Scientist: The target is a DUF2786 domain-containing protein from Alphaproteobacteria, with this sequence: MDQMNAGDYERLLKLINMLGSDSDGEVLNATTAINRLLNAHGLAWSDILLPRKLLPVRANAPEEADAAAPVDPETVGPPPLGQATPQQMYDLLLASGNVSVDAKRDIRRLADAIKGGRLTPSARGELQTMYNYAILRRTRI

The starting design is an 88-residue minibinder: SNWILYKEGILMREITVNGRTYYVYRKEDNGNVVVFVRPASLGPAESEDDLILHSDMLFFRREGDRLKLFSADDLPKDLKDAVVKAVQ

Computed backbone of the complex, before any changes:
Amino acid sequence: MDQMNAGDYERLLKLINMLGSDSDGEVLNATTAINRLLNAHGLAWSDILLPRKLLPVRANAPEEADAAAPVDPETVGPPPLGQATPQQMYDLLLASGNVSVDAKRDIRRLADAIKGGRLTPSARGELQTMYNYAILRRTRI
Amino acid sequence: SNWILYKEGILMREITVNGRTYYVYRKEDNGNVVVFVRPASLGPAESEDDLILHSDMLFFRREGDRLKLFSADDLPKDLKDAVVKAVQ
Repeated sequence: MDQMNAGDYERLLKLINMLGSDSDGEVLNATTAINRLLNAHGLAWSDILLPRKLLPVRANAPEEADAAAPVDPETVGPPPLGQATPQQMYDLLLASGNVSVDAKRDIRRLADAIKGGRLTPSARGELQTMYNYAILRRTRI
Repeated sequence: SNWILYKEGILMREITVNGRTYYVYRKEDNGNVVVFVRPASLGPAESEDDLILHSDMLFFRREGDRLKLFSADDLPKDLKDAVVKAVQ
């Protein structure tokens, strides 16, 4: 793993802070500059992120430069929260490495309610919250 | 004990557990309460993505006047208990 000097690290931090800008153009420019800086040092994004919860799986590493337009037929992502059915959320959560064994046990208790169309609003909300963070935001739960 | 507005839809407070200070953030999500626990040594969160990446996350459902934890977590027991108490 290559190392970067303190000056490049300070530039990296400034660029990372720019990702919080309200300007879409500034965010894009900062992302591009970060990628160039990391590539110049032989680093990946995972090399500079803090190892919280053993770092999220890098299933969606930044797309290669051909992502100027999304490759929609071959790039299948999980359905957005408003479009995901309870069965889809259930299946994806159980297959996910972001979901703990204990959380999967609790999710499995919903199987009959989902199949029978008897999922309560409260249980649907719990499934949606887990889906939002584990699947869409790719964080461990 | 006082929640302050951190950003639109997100409240924050501090707690101290075993001599360590933590920022506790909370937001509503699909009728649930999502809580982020962040060591104060990292400073205040700069964005929601920063919260997600660098915080422990707990999910609570509403049961009457109480919030009940339904997420799994690996927090130390004393910290978990303090957070559960703080969000009530």

Where does it sit?

Colleague: Mainly against the target helix bearing Glu126, Thr129, Met130, Tyr133 and Arg137, and the tail bearing Thr139 and Ile141. All structures and outcomes here are model predictions, so experiments might show something different.

Scientist: Each mutant builds on the best binder so far, the current lead. Would Glu48 to Asp, Phe59 to Leu and Phe70 to Lys together mature affinity?

Colleague: No, predicted affinity erodes sharply. In the lead, binder Glu48 forms a salt bridge with target Arg137, Phe59 nestles among target Thr129, Met130, Tyr133 and Ile141, and Phe70 rests on target Glu126. The mutant cannot be placed reliably; a shorter acid or either lost ring could be responsible.

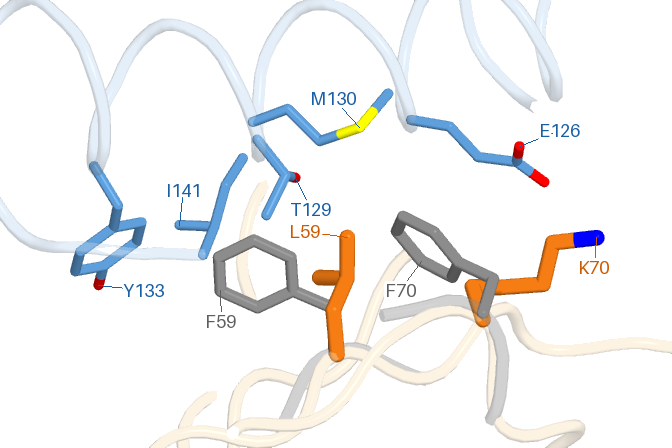
Binder Phe59 to Leu and Phe70 to Lys are overlaid on the lead's pose, with old side chains gray, new ones orange, and target residues, including Glu126 and Tyr133, blue. The close-ups each come from a single predicted structure, whose polar contacts are dashed; the text goes by what most predictions agree on, which may be fewer bonds.

Scientist: Could Met57 to Ile weaken the interaction?

Colleague: Yes, it is predicted to. Binder Met57 lies against target Tyr133 and Thr139. The mutant's placement is uncertain, but stiff, branched isoleucine may fit less well there than flexible methionine.

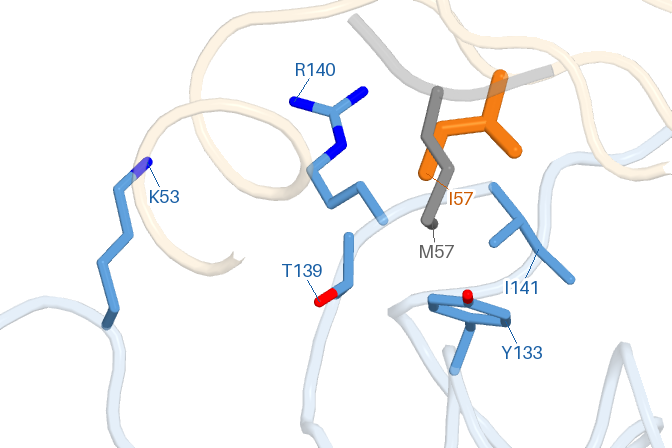
Binder Met57 to Ile is shown near target Tyr133 and Thr139.

Scientist: Where does the mutant with Lys27 to Val, Val34 to Phe and Phe70 to His stand?

Colleague: Far behind the current lead in predicted binding. Binder Val34 sits against target Tyr133, which binder Lys27 only grazes. Phenylalanine might crowd that tyrosine, and histidine might cover target Glu126 less well, but no dependable arrangement emerges.

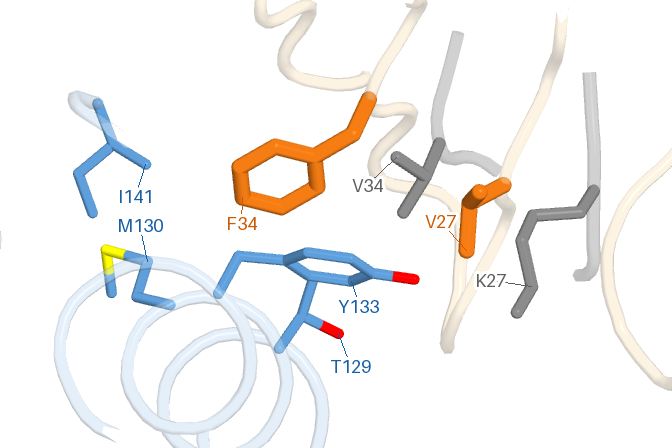
Binder Val34 to Phe and Lys27 to Val appear with target Thr129 and Tyr133.

Scientist: Would Lys7 to Ser, Lys27 to Ile and Ala72 to Phe raise or lower binding?

Colleague: Lower it greatly, by prediction. Binder Lys7 has no lasting contact, Lys27 brushes target Tyr133, and Ala72 skims target Ser100, Asp102 and Ala103. A ring may be too bulky for that edge, though the new contacts are unresolved.

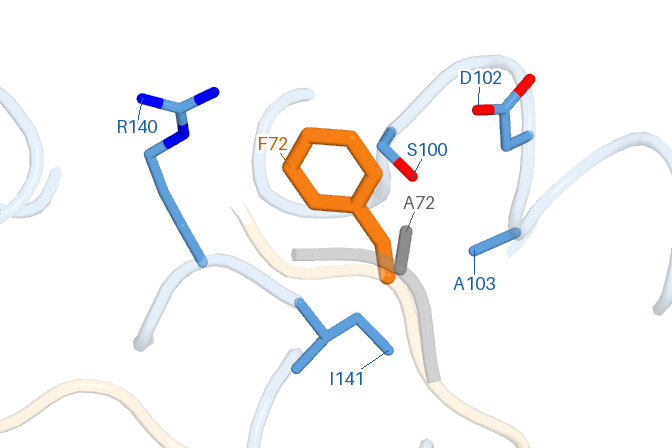
Binder Ala72 to Phe is overlaid on the lead's pose near target Ser100, Asp102 and Ala103.

Scientist: Comment on whether Val34 to Leu, Leu53 to Phe and Phe59 to Ser favour binding.

Colleague: They strongly disfavour predicted binding. Binder Leu53 only brushes target Leu49 and Arg52, whereas binder Val34 and Phe59 both meet target Tyr133. The mutant has no clear placement. Small, polar serine plausibly leaves a hydrophobic gap, though the other mutations may contribute.

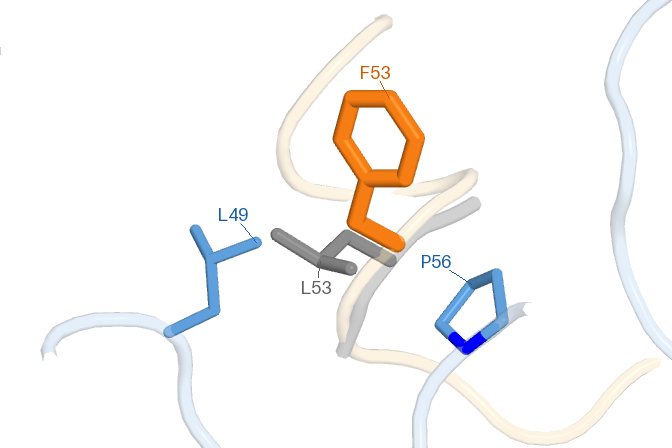
Binder Leu53 to Phe is overlaid on the lead's pose near target Leu49 and Pro56.

Scientist: Would Asp29 to Arg, Asn32 to Val and Glu48 to Asp count as affinity-maturing?

Colleague: No, computed affinity falls steeply. Binder Asp29 hydrogen-bonds to target Thr129 and Asn132, and binder Asn32 to target Thr129 and the Gly125 backbone. The new geometry is uncertain, but valine's side chain cannot hydrogen-bond, arginine reverses a charge, and aspartate may fall short of target Arg137.

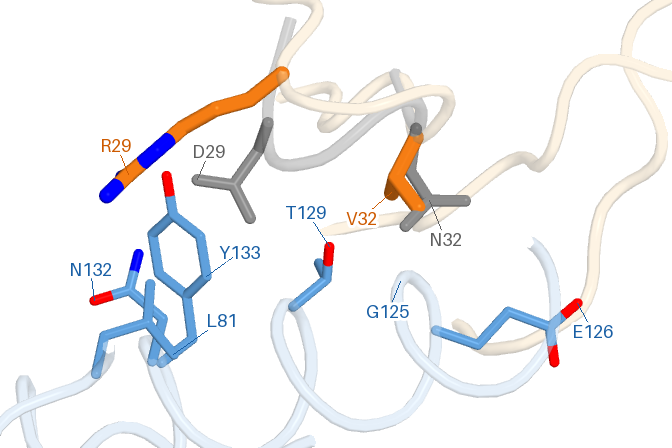
Binder Asp29 to Arg and Asn32 to Val are overlaid on the lead's pose near target Gly125, Thr129 and Asn132.

Scientist: Could Asn30 to Asp, Leu53 to Val and Phe59 to His weaken the interaction?

Colleague: Yes, a large loss is predicted. Binder Asn30 leans on target Gln128, and binder Leu53 is peripheral. Histidine is more polar than phenylalanine and may suit the patch around target Met130 poorly, a tentative reading without a trustworthy mutant complex.

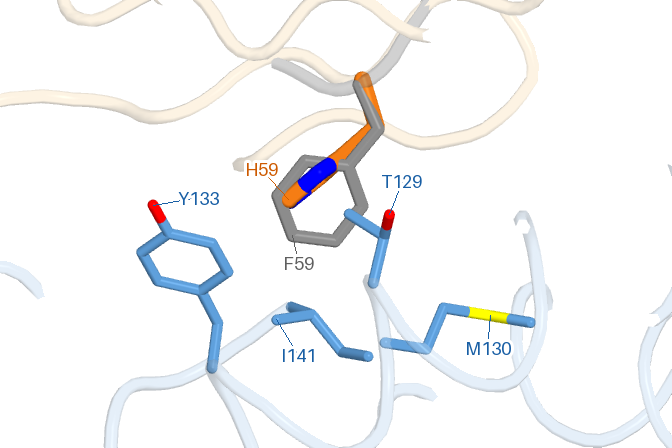
Binder Phe59 to His is overlaid on the lead's pose near target Met130, Tyr133 and Ile141.

Scientist: Where do Ile52 to Val, His54 to Asn and Asp56 to His leave the design?

Colleague: Behind the current lead in modelled binding. Binder Ile52 contacts target Tyr133, Arg137 and Thr139, binder His54 has no steady partner, and binder Asp56 grazes target Lys53. The mutant's position is unsettled, and no single mutation can be blamed.

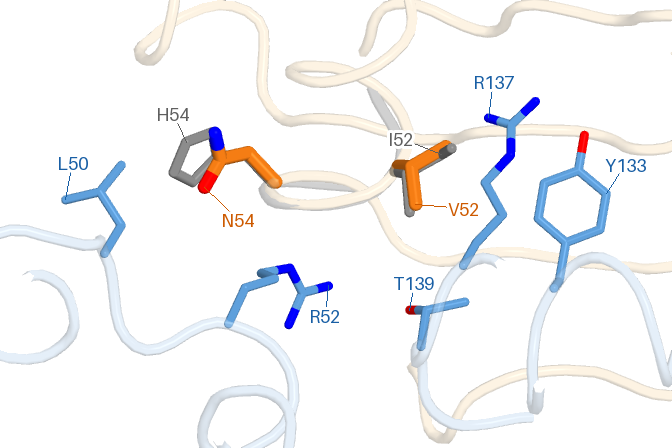
Binder Ile52 to Val and His54 to Asn are overlaid on the lead's pose near target Arg52, Tyr133 and Thr139.

Scientist: Would Arg26 to Ser raise or lower binding?

Colleague: It is expected to lower it. Binder Arg26 sits on a strand without consistently touching the target, and the mutant docks ambiguously. The contacts do not explain this loss.

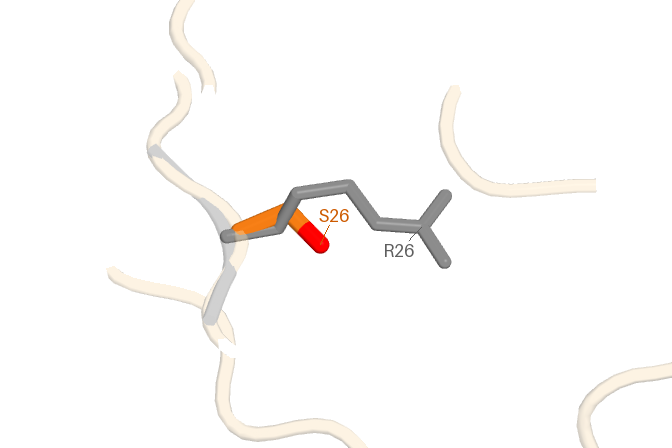
Binder Arg26 to Ser is overlaid on the lead's pose, with no target residue close enough to draw.

Scientist: Do Ser55 to Gln, Met57 to Tyr and Ala72 to Tyr favour or disfavour binding?

Colleague: They disfavour it in the predictions. Binder Ser55 skims target Arg52, and binder Ala72 is similarly marginal. No convincing complex emerges, but tyrosine, like isoleucine, may fail to match methionine's fit against target Tyr133 and Thr139.

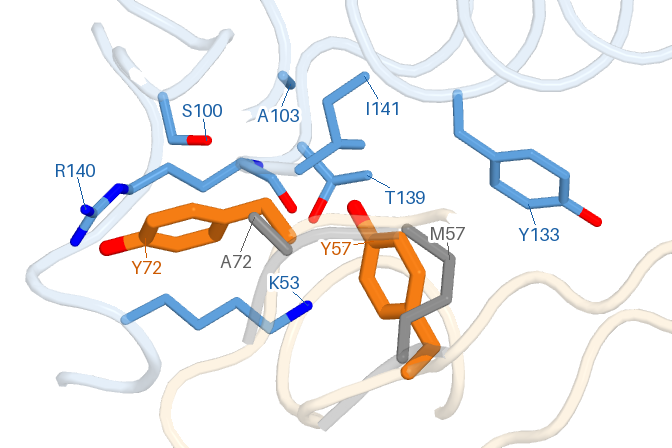
Binder Met57 to Tyr and Ala72 to Tyr are overlaid on the lead's pose near target Ala103, Tyr133 and Thr139.

Scientist: Would Ser41 to Lys mature affinity?

Colleague: No, it erodes predicted affinity. Binder Ser41 lies in a loop with no persistent target contact, and the lysine's partners are uncertain, so the cause is unclear.

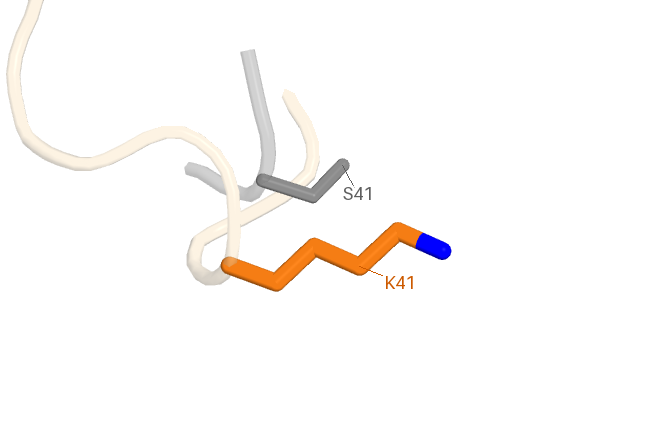
Binder Ser41 to Lys is shown with no target residue close enough to draw.

Scientist: Could Ser71 to His weaken the interaction?

Colleague: Unlikely; it is predicted to strengthen it greatly. Binder Ser71 has no regular partner, whereas histidine reaches from the same strand to lie against target Ile141. The binder shifts, and its Asn30 loses its packing against target Gln128. Covering the hydrophobic isoleucine plausibly outweighs that loss. This mutant becomes the current lead.

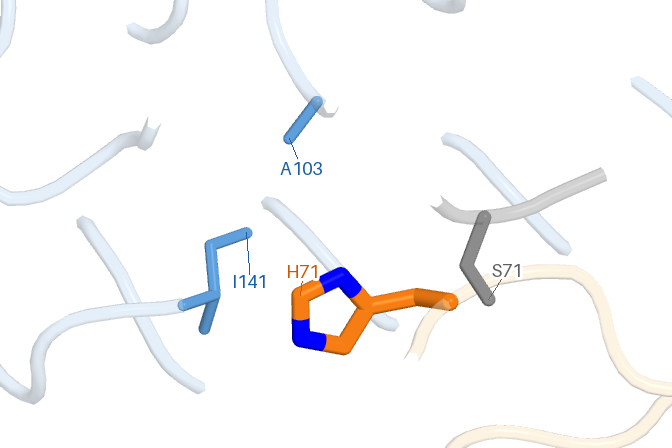
Binder Ser71 to His is shown with target Ala103 and Ile141.

Scientist: Where does a mutant adding Leu11 to Ser, Ile52 to Val and Leu53 to Lys stand?

Colleague: Ahead of the current lead in predicted binding, so all three carry forward with His71. Binder position 11 has no steady contact before or after. The binder shifts, and its Val52 keeps target Tyr133 and Thr139 but gives up Arg137. Binder position 53, without a steady partner in the preceding lead, now grazes the target's own Lys53. These contacts do not explain the gain.

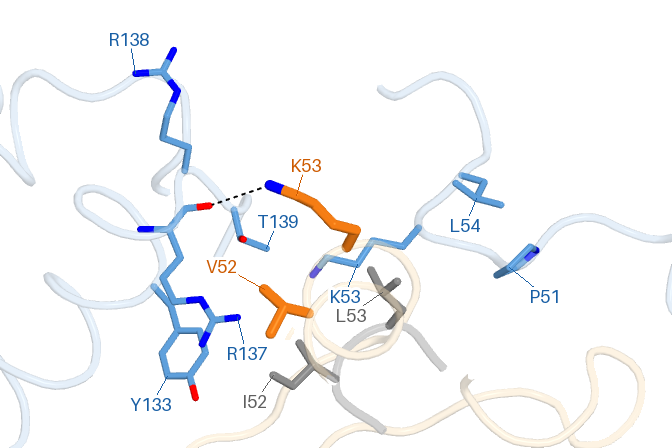
Binder Ile52 to Val and Leu53 to Lys appear with target Lys53, Tyr133, Arg137 and Thr139.

Scientist: Would Arg61 to Met raise or lower binding?

Colleague: Lower it, according to the prediction. Binder Arg61 forms a salt bridge with target Glu126. Methionine still touches that glutamate as the binder shifts, but is neutral, suggesting that the charge pairing matters beyond contact alone.

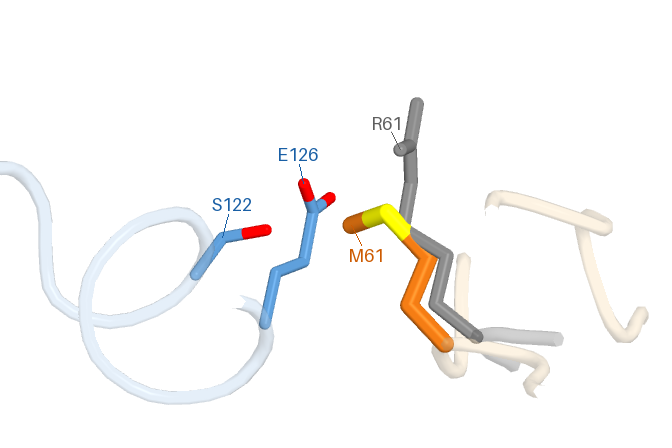
Binder Arg61 to Met is shown with target Ser122 and Glu126.

Scientist: Comment on whether Asp29 to Leu, Asn30 to Leu and Leu42 to Asn favour binding.

Colleague: They heavily disfavour modelled binding. Leucine cannot reproduce binder Asp29's side-chain hydrogen bonds to target Thr129 and Asn132. Binder Asn30 only brushes target Leu81 and Gln128, while binder Leu42 rests on target Pro51. The mutant's orientation is doubtful, but mismatched polarity at either 29 or 42 could contribute.

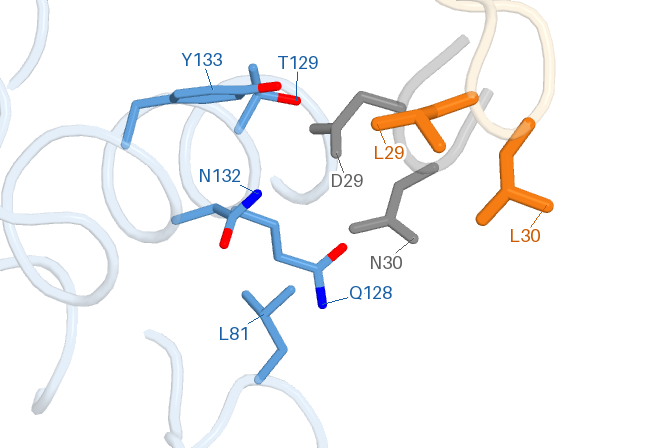
Binder Asp29 to Leu and Asn30 to Leu are overlaid on the lead's pose near target Gln128, Thr129 and Asn132.

Scientist: Would Leu42 to Trp be affinity-maturing?

Colleague: No, predicted affinity stays about flat. Tryptophan rests on target Pro51 as leucine does, and a shift gives binder Val52 a backbone hydrogen bond to target Thr139. This loop seems to accept either hydrophobic side chain, and the lead keeps leucine.

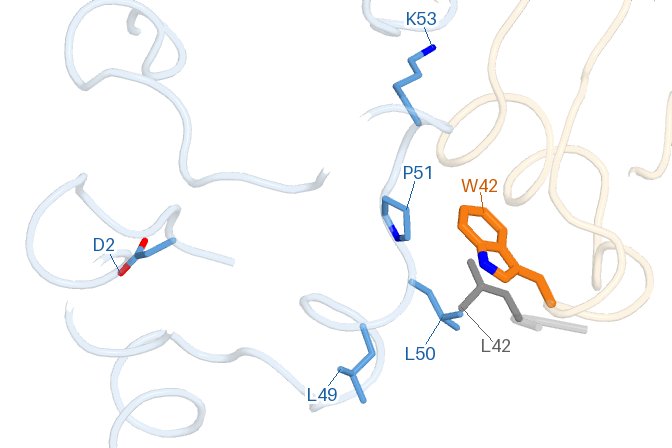
Binder Leu42 to Trp is shown with target Leu49, Leu50 and Pro51.

Scientist: Which design is best overall?

Colleague: The one carrying Leu11 to Ser, Ile52 to Val, Leu53 to Lys and Ser71 to His, predicted to bind far better than the start: SNWILYKEGISMREITVNGRTYYVYRKEDNGNVVVFVRPASLGPAESEDDLVKHSDMLFFRREGDRLKLFHADDLPKDLKDAVVKAVQ

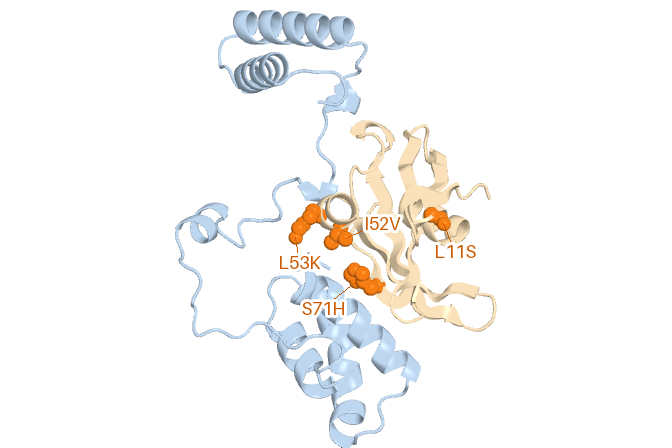
The final complex shows the target in pale blue, the binder in pale orange and the changed side chains as orange spheres.

Scientist: What does this target want from a binder?

Colleague: The predictions favour a hydrophobic surface around target Tyr133, formed by binder Val34, Phe36, Val52, Met57 and Phe59. Beside it, binder Phe70 covers target Glu126, Thr129 and Met130. The clearest single gain comes from binder His71, whose ring meets target Ile141.

They also favour matched polar partners: binder Asp29 and Asn32 hydrogen-bonding to target Thr129, and binder Glu48, Arg61 and Asp73 forming salt bridges with target Arg137, Glu126 and Lys53, respectively. Of these, only Arg61 is tested alone.

On the binder, they argue against neutralising Arg61, swapping Met57 for isoleucine, or assuming that noncontacting residues such as Arg26 and Ser41 are free to change. Replacing Phe59, Phe70 or Asp29, enlarging Val34 or Ala72, and shortening Glu48 also look unfavourable, though that evidence comes only from combined mutations.